# Side-chain substitutions in a nanobody designed against a PqqD family protein

The target is a PqqD family protein from Sphingomicrobium, possibly a single domain of it. The site spans several strands, their adjoining loops and a neighbouring helical surface. The binder is a 125-residue nanobody, numbered sequentially rather than by an antibody scheme.

Target sequence: MAKAPLNLTPDTRIRQNQAVPTGRVDGELMALDPKAGEVFGLDPIATIVWDRIGSGTTIAALVEAITQSHDVAPDQCLADILPFLEQAVAAGLVVVEP

Starting nanobody: EVQLVESGGGLVQPGGSLRLSCAASGVDPNYSLMGWFRQAPGKGREFVATHKSRGGYSRTNYADSVKGRFTISRDNAGNSVYLQMNSLRAEDTAVYYCLFLELTPGGFILTKGYWGQGTQVTVSS

All structures are computed, as is every judgement that binding rises, falls or holds steady. Substitutions are always in the binder, and each variant is compared with the parent sequence, the best design up to that point.

## The CDR2 and CDR3 loops

The starting design has no reliable pose, so its residues have no assignable contacts. The first variant has serine in place of both Leu101 and Gly107 in CDR3. It is predicted to bind less avidly than the parent sequence. Its pose is also uncertain, leaving the decline unexplained.

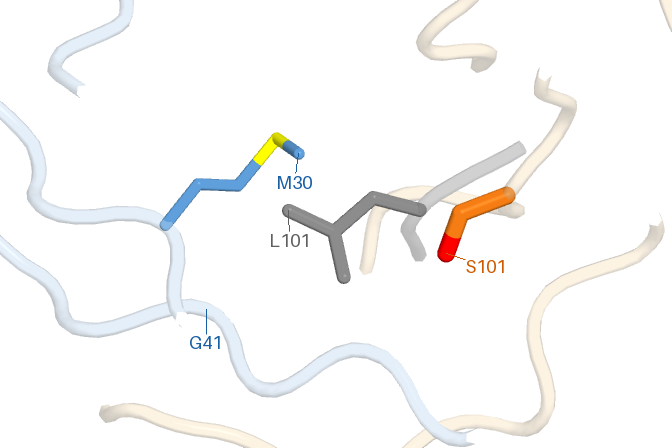
Serine replaces Leu101 near target Met30 and Gly41, with the old side chain gray, the new one orange and target residues blue. Throughout, dashed lines are the polar contacts of just the one model drawn; some don't hold up in repeat predictions, and the text doesn't count them.

The next variant has serine in place of Thr50 in CDR2 and methionine in place of Thr111 in CDR3. The model suggests that affinity stays about where it was, so the parent sequence is kept. Ser50 grazes target Val25, while Met111 lies against target Gly41, Leu42 and Asp43 and pairs its backbone with Gly41, without evident benefit.

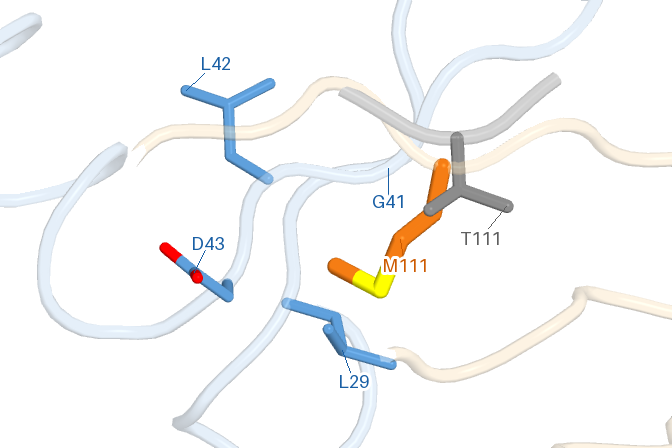
Methionine replaces Thr111 near target Leu29, Gly41, Leu42 and Asp43.

Another variant has histidine in place of Lys52 in CDR2. If tested, it is expected to come out behind the parent sequence. No dependable pose emerges, though losing a positive charge may be costly on this acidic target.

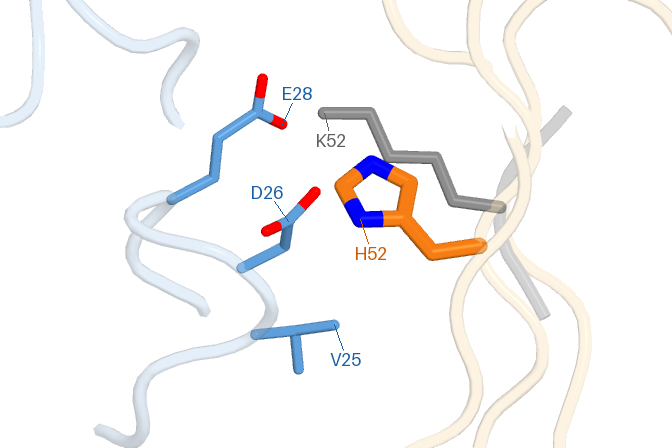
Histidine replaces Lys52 near target Val25, Asp26 and Glu28.

Leucine in place of Phe108 comes together with asparagine in place of Ile109, both in CDR3. This binder is predicted to bind more avidly and becomes the parent sequence. The pose is now well defined. Leu108 nestles among target Ile45, Ala46, Val49, Asp80, Ile81 and Phe84, and its backbone hydrogen-bonds to target Asp43, which Asn109 engages through both backbone and side chain. A hydrophobic anchor beside a polar partner plausibly fixes the loop, although their shares cannot be separated here.

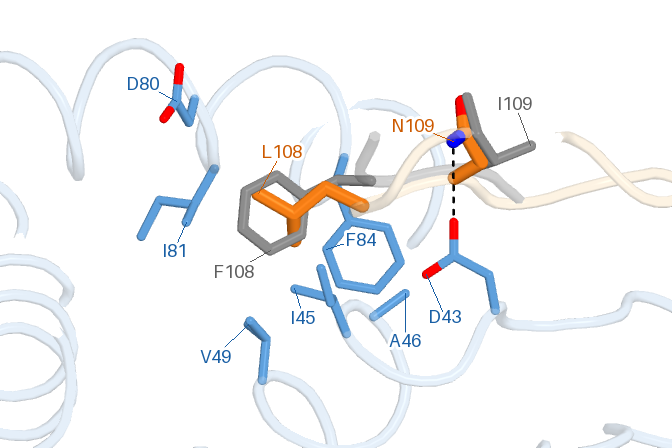
Leucine and asparagine replace Phe108 and Ile109 near target Asp43, Ile45, Ile81 and Phe84.

## CDR3 along the target's strands and helices

Isoleucine in place of Leu101 is paired with methionine in place of Gly113. Leu101 rests on target Met30 and Gly41, and Gly113 pairs its backbone with target Val39. Modelled affinity is far lower than before, and the pose becomes uncertain. Either branching at 101 or added bulk at 113 could disturb the close approach to the strand.

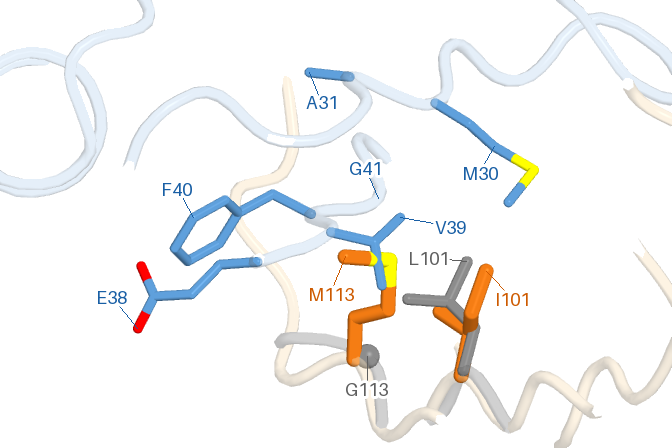
Isoleucine and methionine replace Leu101 and Gly113, overlaid on the earlier pose near target Met30, Val39 and Gly41.

Tryptophan in place of Leu99 alters a contact with target Met30 and Val39. The variant is expected to come out level with the parent sequence and is not carried forward. Trp99 keeps only Met30, and contacts elsewhere are both gained and lost, suggesting that the interface adjusts to the ring without profiting.

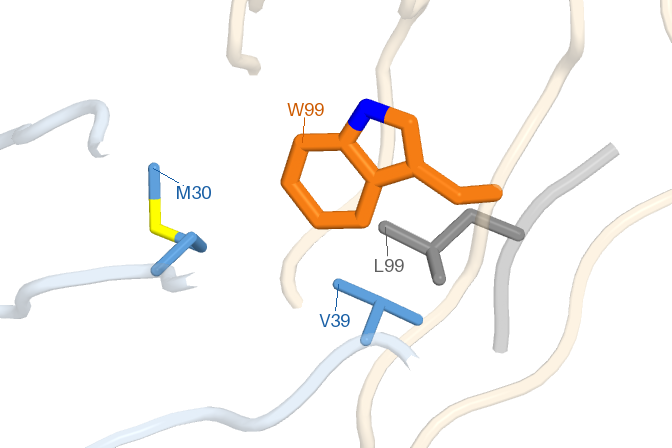
Tryptophan replaces Leu99 near target Met30 and Val39.

Phenylalanine in place of Leu108 returns the original residue to the helical pocket around target Ile45 and Phe84. The binder is predicted to bind less avidly. Phe108 loses target Ala46 and Phe84 and the backbone bond to Asp43. Since Asn109 is unchanged, this isolates a preference for leucine, which probably seats better than a rigid ring.

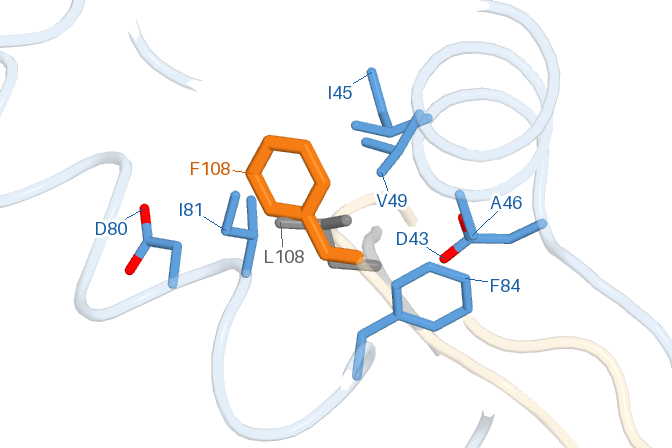
Phenylalanine replaces Leu108 near target Asp43, Ile45, Ala46 and Phe84.

Tyrosine in place of Leu101 changes only the residue lying on target Met30 and Gly41. The model suggests far lower affinity and gives no reliable pose. The ring may be too large for this spot.

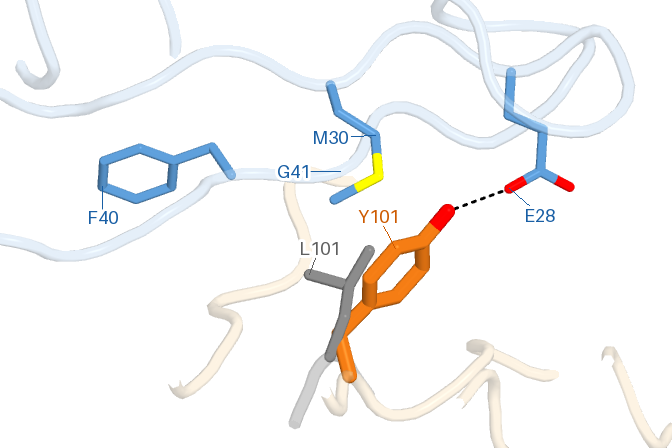
Tyrosine replaces Leu101 near target Glu28, Met30, Phe40 and Gly41.

The next variant has phenylalanine in place of both Asn109, which bonds to target Asp43, and Leu110, which sits among target Phe40, Leu42, Phe84, Gln87 and Leu93. It is expected to fall far behind the parent sequence. With no settled pose, lost hydrogen bonding and crowding at 110 are both possible causes.

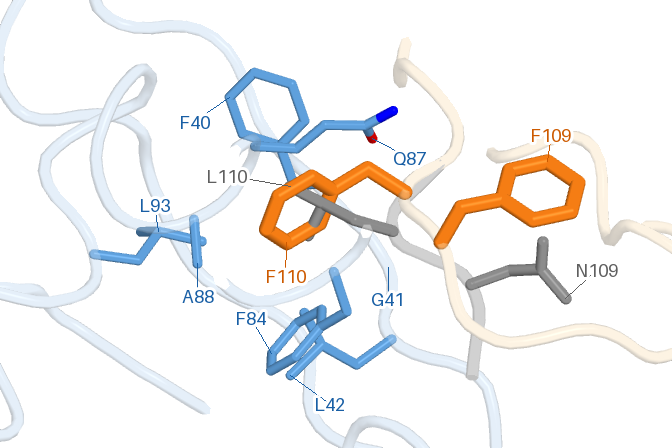
Phenylalanines replace Asn109 and Leu110 near target Phe40, Leu42, Phe84 and Gln87.

Histidine in place of Leu110 accompanies glutamate in place of Gly113, altering that same hydrophobic patch and the residue paired with target Val39. Predicted binding is far weaker, and the pose is unresolved. A polar ring may suit the patch poorly, or glutamate may crowd the strand and repel target Glu38.

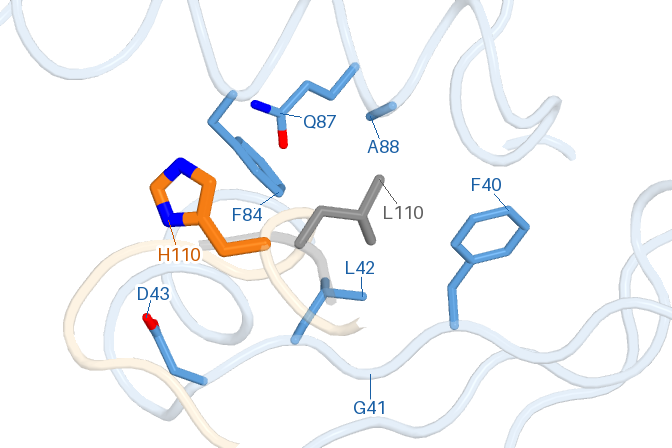
Histidine replaces Leu110, overlaid on the earlier pose near target Phe40, Leu42 and Phe84.

## The acidic edge and nearby CDR3 residues

Tyrosine in place of Lys52 is combined with valine in place of Lys112. Lys52 forms salt bridges with target Asp26 and Glu28, while Lys112 only brushes target Glu38, Val39 and Phe40. Modelled affinity is lower than before, with no dependable pose. Removing positive charge near acidic residues is a plausible cause, consistent with the histidine variant at 52.

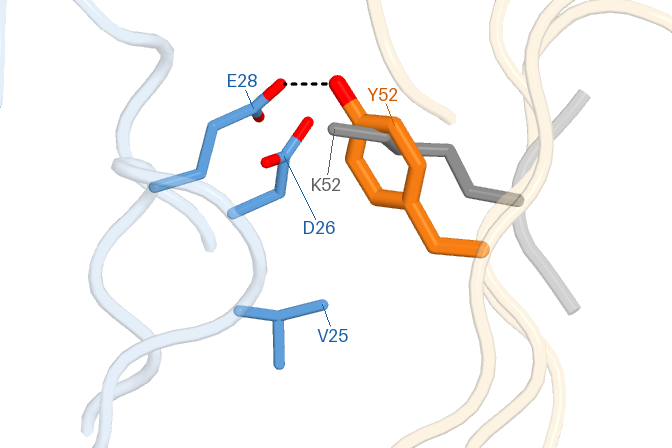
Tyrosine replaces Lys52 near target Val25, Asp26 and Glu28.

Another variant has phenylalanine in place of both Leu101, on target Met30 and Gly41, and Leu103, which skims target Glu28. It is expected to finish far behind the parent sequence. The pose is again uncertain, echoing tyrosine at 101, though Phe103 may contribute.

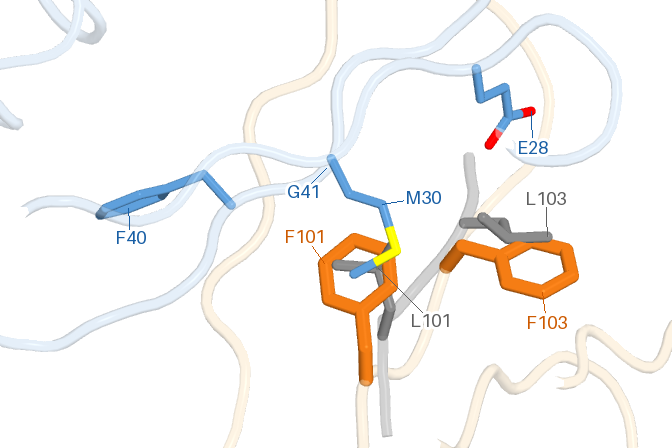
Phenylalanines replace Leu101 and Leu103 near target Glu28, Met30, Phe40 and Gly41.

Tyrosine in place of Arg54 comes with serine in place of Gly106. Arg54 forms a salt bridge with target Glu28, and Gly106 grazes target Asp43. The binder is predicted to bind less avidly. Tyr54 finds no stable partner and Ser106 still only grazes Asp43, so the lost charge pair may be responsible.

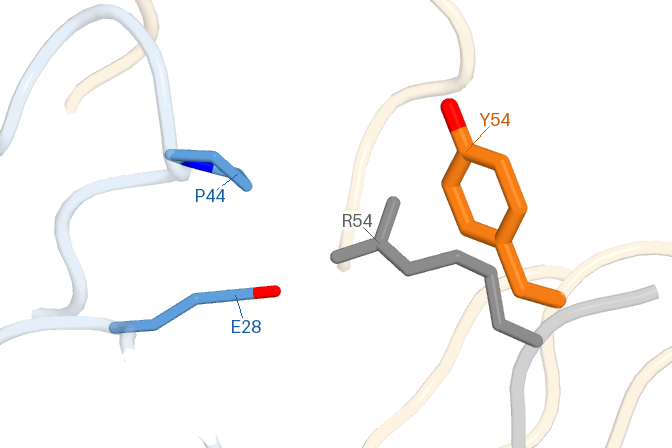
Tyrosine replaces Arg54 near target Glu28 and Pro44.

## The CDR3 tip and the strand beside it

Valine in place of Leu110 is paired with serine in place of Thr111. Leu110 occupies the patch around target Phe40 and Phe84, and Thr111 bonds to target Gly41 through backbone and side chain. The model suggests higher affinity, and this variant becomes the parent sequence. Val110 trades target Leu93 for Ala88 and adds a backbone bond to Gln87, while Ser111 keeps the backbone pairing. The smaller residues may let the loop settle closer, even though the Arg54 salt bridge disappears.

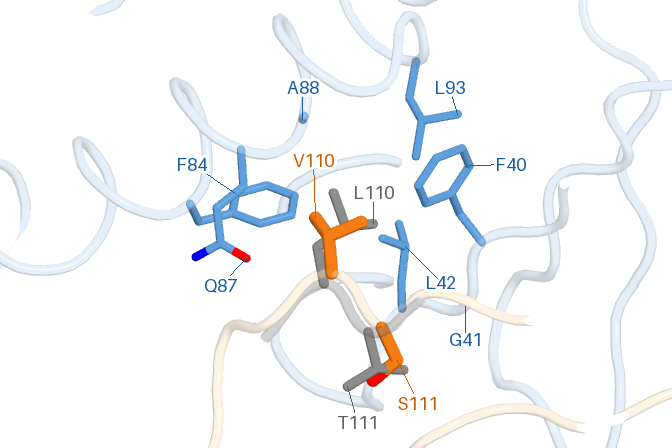
Valine and serine replace Leu110 and Thr111 near target Phe40, Gly41, Phe84, Gln87 and Ala88.

Threonine in place of Ser111 and methionine in place of Gly113 alter residues whose backbones pair with target Gly41 and Val39. The variant is expected to trail the parent sequence by a wide margin. No reliable pose remains, as with the earlier substitutions at 113, but threonine cannot be excluded as a cause.

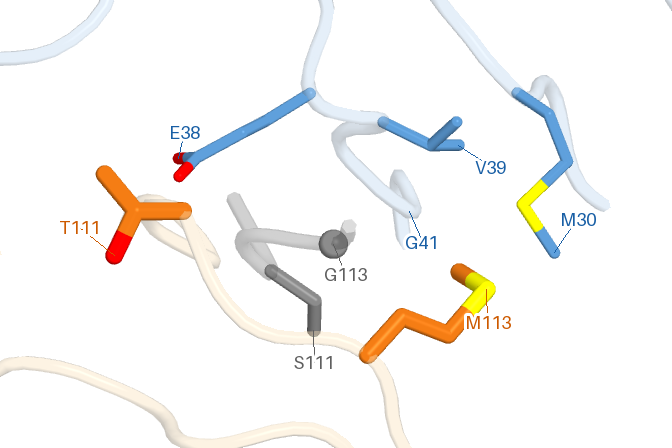
Threonine and methionine replace Ser111 and Gly113 near target Met30, Glu38, Val39 and Gly41.

Threonine in place of Gly107 adds a side chain where the loop only brushes target Asp43. This binder is predicted to bind more avidly and becomes the parent sequence. Thr107 rests against target Ile45, and binder Trp115 gains a backbone bond to target Gly37, though Leu108 loses target Val49. Added packing and a stiffer loop may both help.

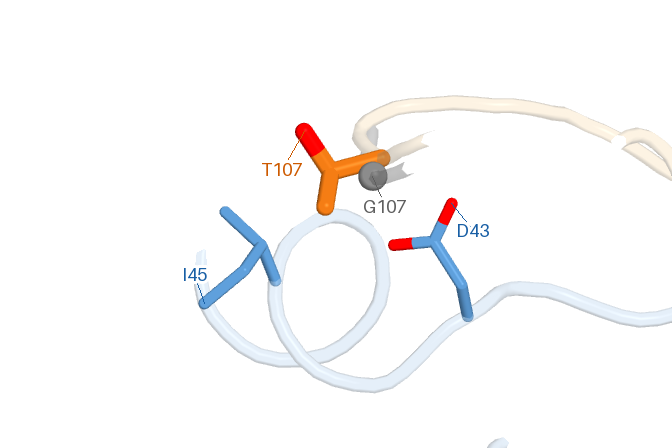
Threonine replaces Gly107 near target Asp43 and Ile45.

Glutamate in place of Leu101 alters a residue now lying on target Met30, Phe40 and Gly41. Modelled affinity is far lower than before. Glu101 makes only glancing contact with Met30 and Gly41, probably because a charged group is poorly suited to this nonpolar surface.

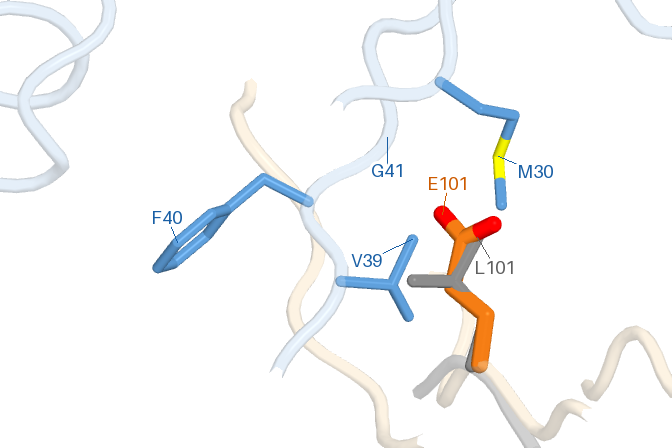
Glutamate replaces Leu101 near target Met30, Val39, Phe40 and Gly41.

Isoleucine in place of Val110 accompanies threonine in place of Ser111, at the patch around target Phe84 and the pairing with target Gly41. The variant is expected to come out far behind the parent sequence. Ile110 keeps the same neighbours but loses the bond to target Gln87, Thr111 keeps its pairing, and binder Leu101 leaves target Met30. Extra bulk may shift the loop, but with polar contacts gained elsewhere, the size of the drop is not well explained.

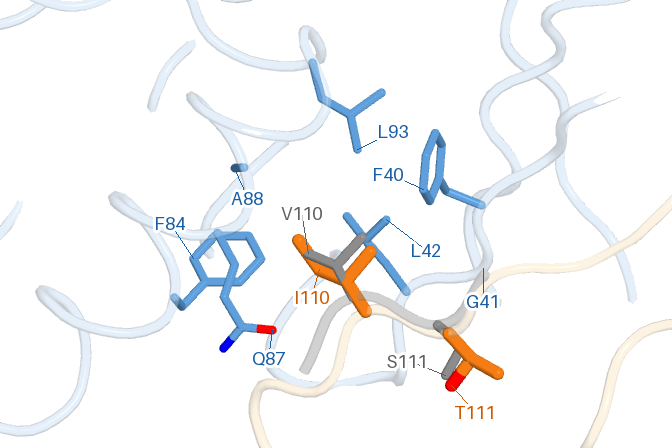
Isoleucine and threonine replace Val110 and Ser111 near target Phe40, Gly41, Phe84 and Gln87.

Valine in place of Leu101 shortens the side chain covering target Met30, Phe40 and Gly41. The binder is predicted to bind far less avidly. Val101 scarcely reaches Met30, and binder Lys112 and Trp115 lose contacts along the strand, suggesting that leucine's reach helps seat the wider loop.

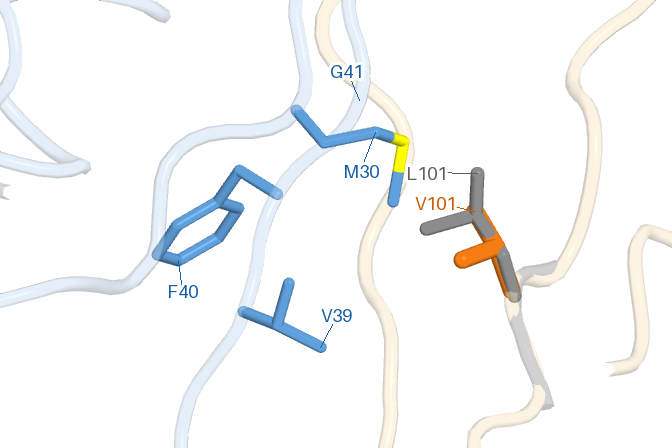
Valine replaces Leu101 near target Met30, Val39, Phe40 and Gly41.

## The complete interface

The best design carries Thr107, Leu108, Asn109, Val110 and Ser111. It has a confidently modelled interface and is predicted to bind far better than the starting nanobody.

Final nanobody: EVQLVESGGGLVQPGGSLRLSCAASGVDPNYSLMGWFRQAPGKGREFVATHKSRGGYSRTNYADSVKGRFTISRDNAGNSVYLQMNSLRAEDTAVYYCLFLELTPGTLNVSKGYWGQGTQVTVSS

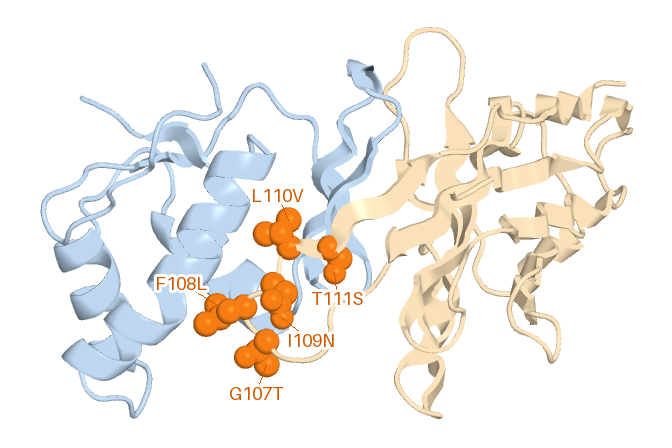
The final complex is shown with the target pale blue, the binder pale orange and the side chains that differ from the start as orange spheres.

The predictions favor an interface carried by CDR3, with closely sized aliphatic side chains. Binder Leu101 covers target Met30, Phe40 and Gly41, Leu108 fills the helical pocket, and Val110, paired with Ser111, fits between target Phe40 and Phe84. Thr107 adds packing on target Ile45, and Asn109 sits at target Asp43. Binder Ser111, Gly113 and Trp115 pair their backbones with target Gly41, Val39 and Gly37. Around this core, binder Lys52, Arg59 and Lys112 meet target Glu28, Asp26 and Glu38, respectively, while framework Phe37 and Phe47 cover target Val25.

The predictions argue most clearly against replacing Leu101, whether with an aromatic, shorter or charged residue, and against phenylalanine at 108. Removing the charge at 52 is also disfavored. On the weaker evidence of paired substitutions, it is best to avoid rings at 109 and 110, extra bulk at 110 and 111 together, and methionine or glutamate in place of Gly113.